# Editing a nanobody against the helical face of an archaeal GAF domain

The target is a GAF domain-containing protein from Archaea, and the sequence used here may be just one domain of it. The binding site is a mostly helical surface, formed by the start of the chain and a stretch near its end.

Target sequence: MDLKEFARSQMQAACQYLKEKNPKYDWVGFYVLEHGKLKLEAFVGEKTDHVEINLGDGLCSLAVLKNDIVNEYDVKSNPKYLACFPSTQSEIVVPVRYQGEPIGEIDIDSDKKAAFSKEDEAMLSSIADLMAPLVHEFFVK

Starting nanobody (VHH): QVQLVESGGGLVQAGGSLRLSCAASGSILSKNYVGWYRQAPGKQRELVAAIGPFGVIDYADSVKGRFTLSRDNAKNTVYLQMNSLKPEDTAVYYCNVLLNRGYWGQGTQVTVSS

A model of the two together, with the target as the first chain:
Amino acid sequence: MDLKEFARSQMQAACQYLKEKNPKYDWVGFYVLEHGKLKLEAFVGEKTDHVEINLGDGLCSLAVLKNDIVNEYDVKSNPKYLACFPSTQSEIVVPVRYQGEPIGEIDIDSDKKAAFSKEDEAMLSSIADLMAPLVHEFFVK
Amino acid sequence: QVQLVESGGGLVQAGGSLRLSCAASGSILSKNYVGWYRQAPGKQRELVAAIGPFGVIDYADSVKGRFTLSRDNAKNTVYLQMNSLKPEDTAVYYCNVLLNRGYWGQGTQVTVSS
Repeated sequence: MDLKEFARSQMQAACQYLKEKNPKYDWVGFYVLEHGKLKLEAFVGEKTDHVEINLGDGLCSLAVLKNDIVNEYDVKSNPKYLACFPSTQSEIVVPVRYQGEPIGEIDIDSDKKAAFSKEDEAMLSSIADLMAPLVHEFFVK
Repeated sequence: QVQLVESGGGLVQAGGSLRLSCAASGSILSKNYVGWYRQAPGKQRELVAAIGPFGVIDYADSVKGRFTLSRDNAKNTVYLQMNSLKPEDTAVYYCNVLLNRGYWGQGTQVTVSS
């Protein structure tokens, strides 16, 4: 069994689960932090050009640099927003941490403003924690 | 506190079937990545089947199509249905949470006679 591919399949499953259970989640992606860049390893939704993101660009980068959730209620008003889709109105980025250090993130776009509540933050943090050991073992160098 | 107990092994003729069980306390099996491993004498322990918390399952190529992993959350139990068994499947079978480096149960012996 290829354990790295199993780990990627679990990232994809998490994305699918999140999208299926939450109709307001219009795009769900999972990025891994590798050599100072965020690399898209799994997603559900429309394809994006942002398959690799340099630290310094977008809300995904901000979540890593702050080591904290970035929950943007209105992306059109945020100068740090890196546009993936014209329909996106809000975005949440939840870091995946191993031993307190960011090693990746869950990134979700919604076509609705203010789509992500404190309950969404808590649930997404739980999923991020669940994914962290696999990400650490098989993707972080 | 957390214990995983394997059962269901035995002696079976080639072509036969066995169903292994992995029982745990609490909800550990529904909230974690759980794998079935096997170790034949003189060989390294190998992962043959695994399930994640979202229900995605994968198998080693050597058992794909013959083994079926399932989870019963009400019983906090993970099963390995082994069909079309071959002598090469002879091993001690273990279940564990993936990446657990410190705990292994006693396992359950599966012996497939030719």

All structures and binding outcomes below come from computation, and none is an experimental measurement. Residues are numbered sequentially along each chain, without an antibody numbering scheme.

In the starting model, the nanobody's CDR1 residue Tyr33 rests on target Phe6, Gln10 and Leu134. From CDR2, Phe54 lies against target Ala13, Ala14, Tyr17 and Ile127, while the Val56 backbone hydrogen-bonds to target Gln10. Binder Leu47, Ala50 and Asp58 gather around target Met1, and the latter two also meet Phe6. From CDR3, Leu98 contacts target Phe6, Leu99 covers Pro133, Glu137 and Phe138, and Arg101 forms a salt bridge with Glu137.

Each step edits the template, meaning the best design so far, and is judged against it.

## Step 1: Tyr59Asn

Binder Tyr59, in CDR2, only grazes target Met1. The edit swaps its aromatic ring for a small polar amide.

Predicted binding is essentially unchanged, so the template stays. Asn59 brushes Met1 just as lightly, which suggests that the tyrosine ring contributes little to the interface.

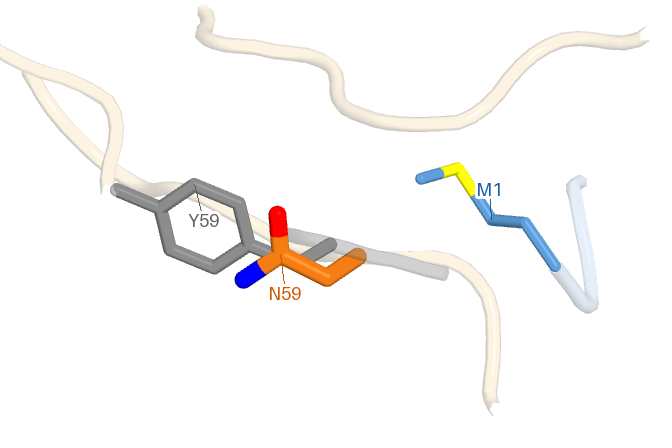
Tyr59Asn beside target Met1, with the old side chain in gray, the new one in orange and target residues in blue. Here and below, any dashes link polar atoms that lie close in one sampled model; the text goes by what most predictions agree on, which may be fewer bonds.

## Step 2: Tyr33Phe

Binder Tyr33 sits against target Phe6, Gln10 and Leu134. Phenylalanine keeps the ring and drops the hydroxyl.

The modelled interaction gets stronger, and Tyr33Phe enters the template. Phe33 retains those partners and adds target Leu130 and Met131. A hydroxyl is costly to bury without a hydrogen-bond partner, so removing it probably lets the ring settle more closely into this greasy patch.

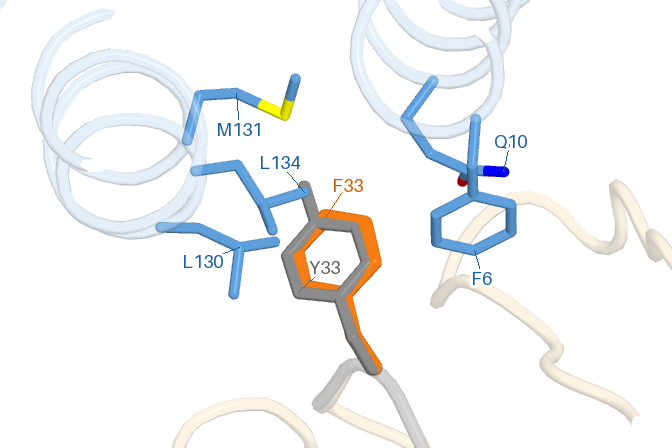
Tyr33Phe among target Phe6, Gln10, Leu130, Met131 and Leu134.

## Step 3: Phe54Ile

In the current template, binder Phe54 lies on target Ala13, Ala14 and Tyr17. Isoleucine is also hydrophobic, but smaller and branched.

This edit is predicted to weaken binding greatly and is dropped. Ile54 still reaches Ala14 and Tyr17 but loses Ala13, and elsewhere binder Ala50 loses target Met1. Hydrophobicity alone seems insufficient here. Alanines leave a shallow, open stretch on a helix, and a broad ring likely covers it better than a short branched chain.

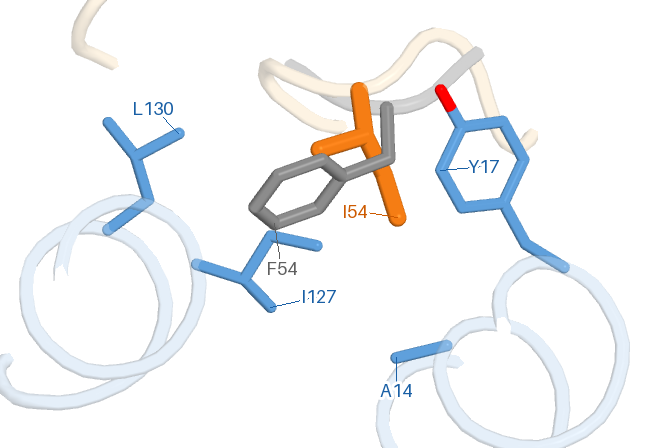
Phe54Ile near target Ala14, Tyr17, Ile127 and Leu130, with the old binder laid onto the new pose.

## Step 4: Gly52Asn

Binder Gly52, in CDR2, makes only glancing contact with target Phe6 and Gln10. Asparagine puts a polar side chain where there was none.

The modelled interface deteriorates sharply, and glycine stays. The variant has no reliable docked pose, so its contacts cannot be read. The loop may pass too close to the target helix to admit a side chain, or it may need a backbone shape that glycine adopts most easily.

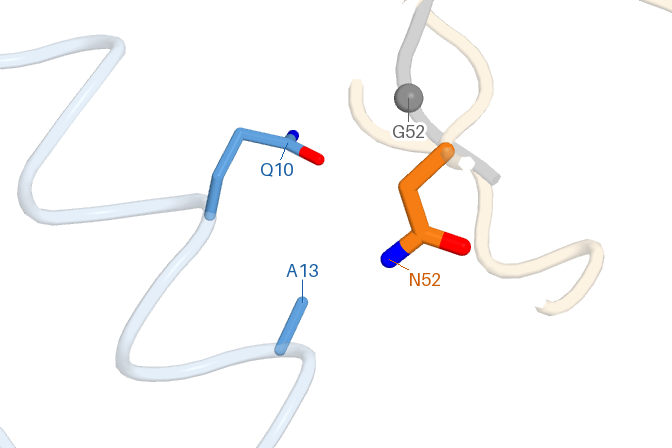
Gly52Asn with target Gln10 and Ala13.

## Step 5: Pro53Tyr

Binder Pro53, the next CDR2 residue, rests on target Leu130. Tyrosine offers more surface and frees the backbone from proline's ring.

The variant underperforms in silico and is set aside. Tyr53 still contacts Leu130, and binder Leu47 even picks up target Leu3, so the contacts do not explain the decline. Proline may help by holding the loop in shape.

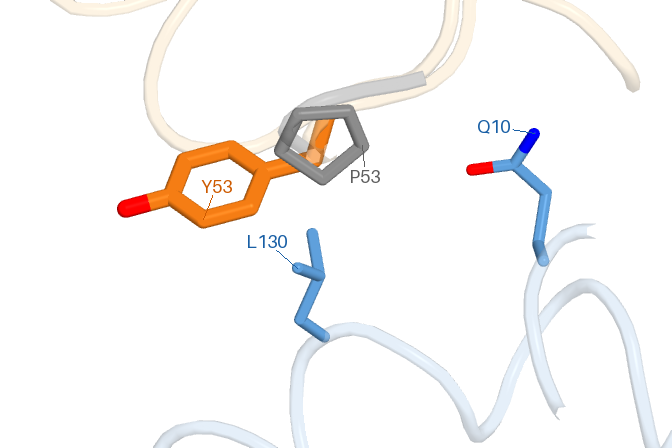
Pro53Tyr next to target Gln10 and Leu130.

## Step 6: Gly52Leu

Binder Gly52, which skims target Phe6 and Gln10, now becomes a hydrophobic leucine.

Gly52Leu is predicted to be very harmful, leaving the template as it is. Again the model cannot place the nanobody with confidence. Since polar and nonpolar replacements fare alike, limited room or backbone geometry is a likelier cause than polarity.

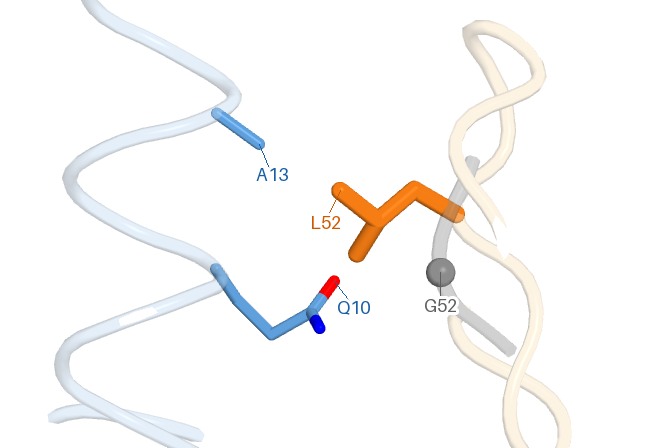
Gly52Leu with target Gln10 and Ala13.

## Step 7: Tyr59Trp

This edit enlarges the ring at binder position 59, where tyrosine just reaches target Met1.

The modelled interaction gets weaker, so Tyr59 remains. Trp59 makes the same faint contact with Met1, and its extra surface finds no new partner. The contacts give no reason for the loss, though the bulky indole might fit poorly against the nanobody itself.

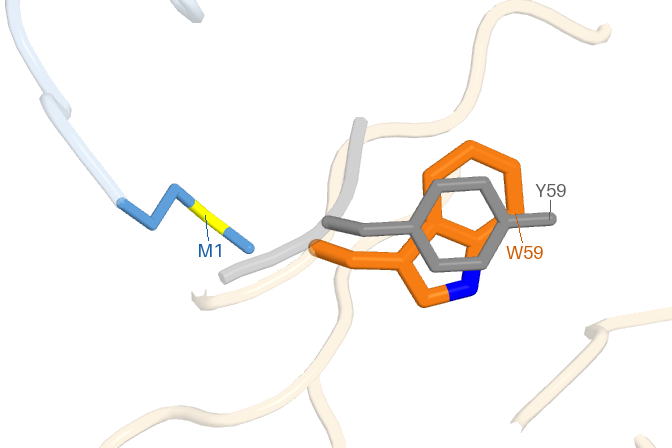
Tyr59Trp beside target Met1.

## Step 8: Tyr59Pro

Here binder Tyr59, with its marginal contact to target Met1, becomes proline.

Predicted binding weakens drastically, and the edit is discarded. No dependable pose emerges. Because asparagine is tolerated, loss of the aromatic ring is an unlikely cause. Proline removes a backbone NH and restricts backbone angles, which could distort the strand that also carries binder Asp58.

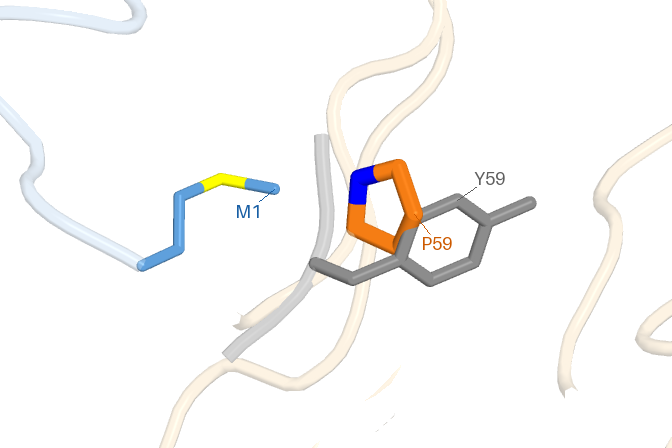
Tyr59Pro beside target Met1.

## Step 9: Ala50Val

Binder Ala50, at the base of CDR2, nestles against target Met1 and Phe6. Valine adds a little hydrophobic bulk.

The edit is predicted to be harmless but brings no clear gain, so alanine is kept. Val50 meets the same target residues, while binder Val56 loses target Ala13 and binder Leu98 loses Phe6. The larger side chain seems to fit with some rearrangement, perhaps offsetting any benefit from its added surface.

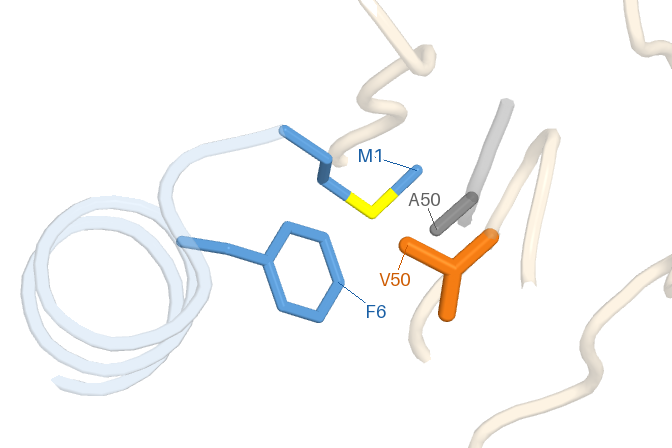
Ala50Val against target Met1 and Phe6.

## Step 10: Gly52Ser

Serine adds a small hydroxyl-bearing side chain at binder position 52, where glycine lightly touches target Phe6 and Gln10.

The variant underperforms badly in silico, and Gly52 is retained. Ser52 only skims Gln10. Binder Phe33 loses target Phe6, and binder Ala50 and Asp58 both lose Met1, which binder Ala60 now contacts. Even a small side chain apparently shifts the nanobody on the helix, consistent with the results for asparagine and leucine.

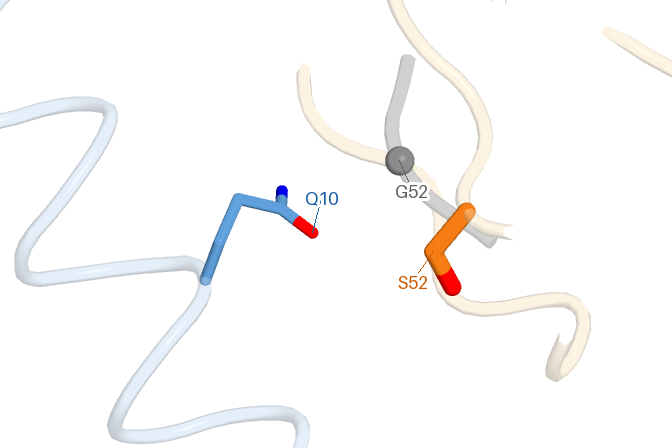
Gly52Ser next to target Gln10.

## Step 11: Ala50Trp

The methyl group of binder Ala50, in contact with target Met1 and Phe6, gives way to a large indole.

Ala50Trp is predicted to weaken binding severely and is not carried forward. Trp50 keeps Phe6 and reaches target Phe138, but loses Met1. Binder Phe33 and Leu98 both come off Phe6, with Leu98 now touching target Leu134. The indole probably crowds its neighbours away from Phe6, so this spot appears to have room for valine but not for tryptophan.

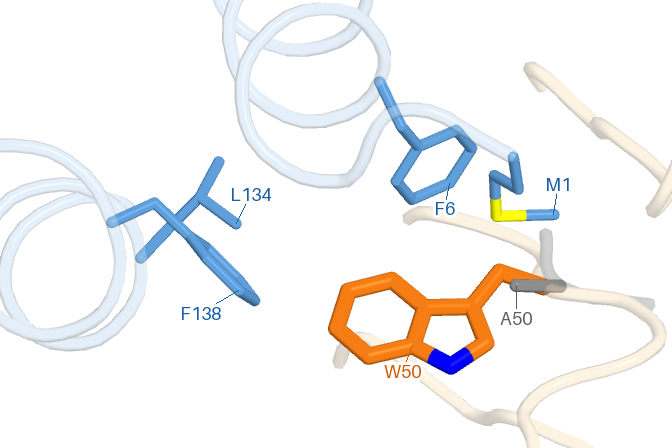
Ala50Trp among target Met1, Phe6, Leu134 and Phe138.

## Step 12: Phe54Lys

Binder Phe54, which covers target Ala13, Ala14 and Tyr17, is replaced by a flexible, positively charged lysine.

The modelled interaction gets much weaker, so the template is unchanged. The prediction does not settle on a trustworthy pose. Lysine lacks a flat ring, and this largely nonpolar patch probably offers little to compensate for burying a charge.

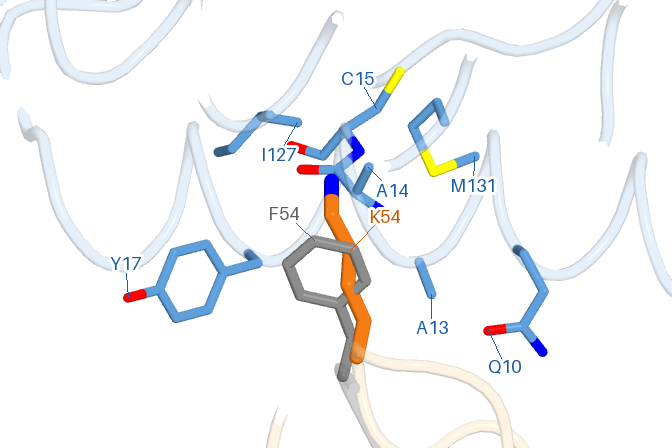
Phe54Lys laid onto the earlier design's pose, near target residues including Ala13, Ala14, Tyr17, Ile127 and Met131.

## Step 13: Phe54Arg

Arginine also brings a positive charge to where binder Phe54 meets target Ala13, Ala14 and Tyr17, but its flat guanidinium group can stack on aromatic rings.

This edit is predicted to be highly harmful and is rejected. The docking is again too uncertain to interpret. A flat group seemingly cannot stand in for the ring when it is charged and strongly hydrated.

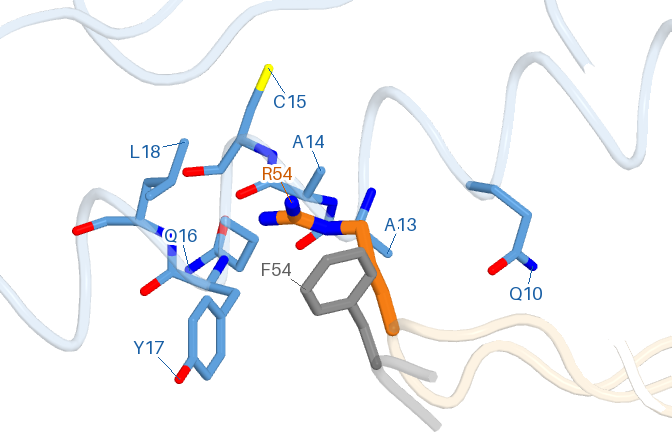
Phe54Arg laid onto the earlier design's pose, near target residues including Gln10, Ala13, Ala14 and Tyr17.

## Step 14: Phe54Trp

Tryptophan puts a larger aromatic system at binder position 54, where phenylalanine contacts target Ala13, Ala14 and Tyr17.

The modelled interface improves, and Phe54Trp joins Tyr33Phe in the template. Trp54 keeps those contacts and extends to target Ile127, Leu130 and Met131. The indole appears broad enough to bridge both helical stretches, and it shares Leu130 and Met131 with binder Phe33. A preference for a large, flat, uncharged surface would also account for the isoleucine, lysine and arginine results.

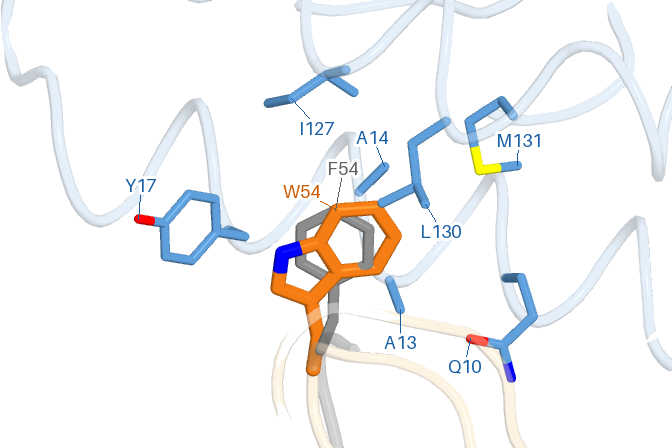
Phe54Trp with target Gln10, Ala13, Ala14, Tyr17, Ile127, Leu130 and Met131.

## Step 15: Ile57Thr

Binder Ile57, in CDR2, has no consistent contact with the target. Threonine keeps its branched shape but is smaller and more polar.

The variant outperforms the template in silico, so Ile57Thr is carried forward. Thr57 just brushes target Phe6, and binder Leu47 gains target Leu3. These changes explain little, particularly as the Leu3 contact also appears with Pro53Tyr. The effect may be indirect, through how the strand sits between binder Val56 and Asp58.

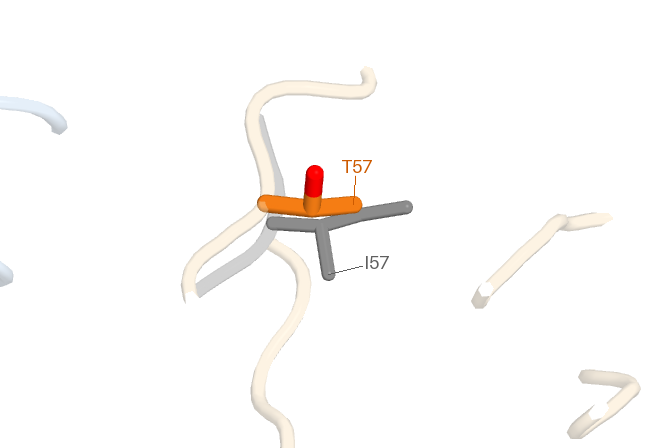
Ile57Thr, with no target residue close enough to be drawn.

## Step 16: Tyr59Phe

This edit removes the hydroxyl from binder Tyr59, which still makes only fleeting contact with target Met1.

The modelled interaction is about as strong as before, and tyrosine stays. Phe59 grazes Met1 in the same way. The identical substitution helps at position 33, probably because that ring presses into a hydrophobic patch, whereas this one sits at the rim.

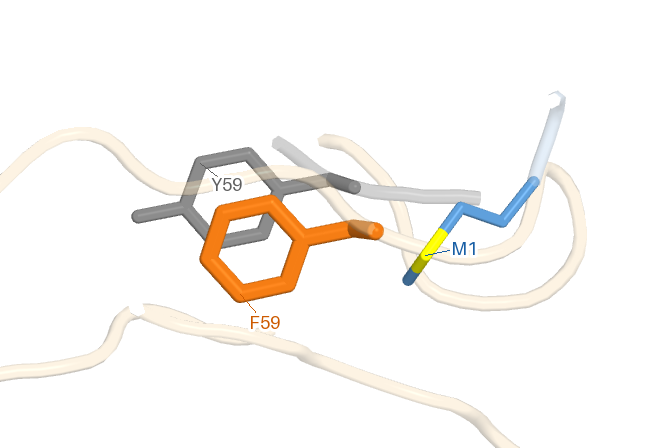
Tyr59Phe beside target Met1.

## The resulting design: Tyr33Phe + Phe54Trp + Ile57Thr

The best design combines these edits. It is predicted to bind far more strongly than the starting nanobody, and its interface is modelled with confidence.

Final sequence: QVQLVESGGGLVQAGGSLRLSCAASGSILSKNFVGWYRQAPGKQRELVAAIGPWGVTDYADSVKGRFTLSRDNAKNTVYLQMNSLKPEDTAVYYCNVLLNRGYWGQGTQVTVSS

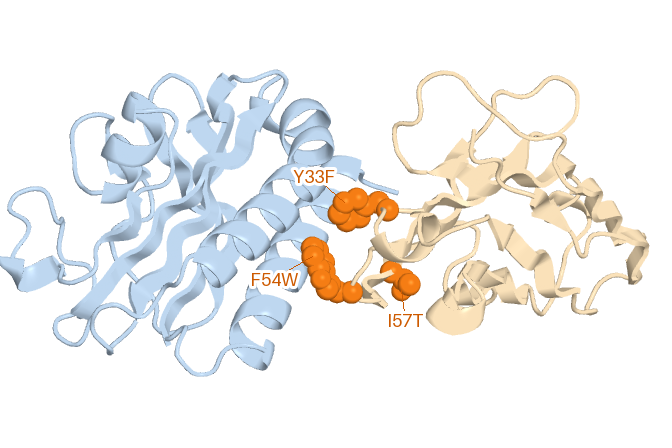
The whole final complex, with the target in pale blue, the binder in pale orange and the side chains changed by Tyr33Phe + Phe54Trp + Ile57Thr as orange spheres.

## What this target wants from a binder

The predictions favor aromatic, largely nonpolar packing across the two helical stretches. Binder position 33 does better with phenylalanine than tyrosine against target Phe6, Gln10, Leu130, Met131 and Leu134. Position 54 does best with tryptophan, spanning from target Ala13, Ala14 and Tyr17 to Ile127, Leu130 and Met131. Isoleucine and positive charges are disfavored there.

Around those rings, the models favor glycine at binder position 52, proline over tyrosine at 53, a small alanine or valine at 50, and threonine over isoleucine at 57. Position 59 accepts tyrosine, phenylalanine or asparagine.

The remaining contacts are untested by edits. Binder Leu47 and Asp58 flank target Met1, Leu98 meets Phe6, and Leu99 covers Pro133, Leu134, Glu137 and Phe138. The Val56 backbone keeps its hydrogen bond to target Gln10, while the starting salt bridge from binder Arg101 is not among the final contacts.

The predictions argue against a side chain at binder position 52, heavy bulk at 50, and tryptophan or proline at 59. Extra size is favored at position 54, where there appears to be hydrophobic target surface left to cover.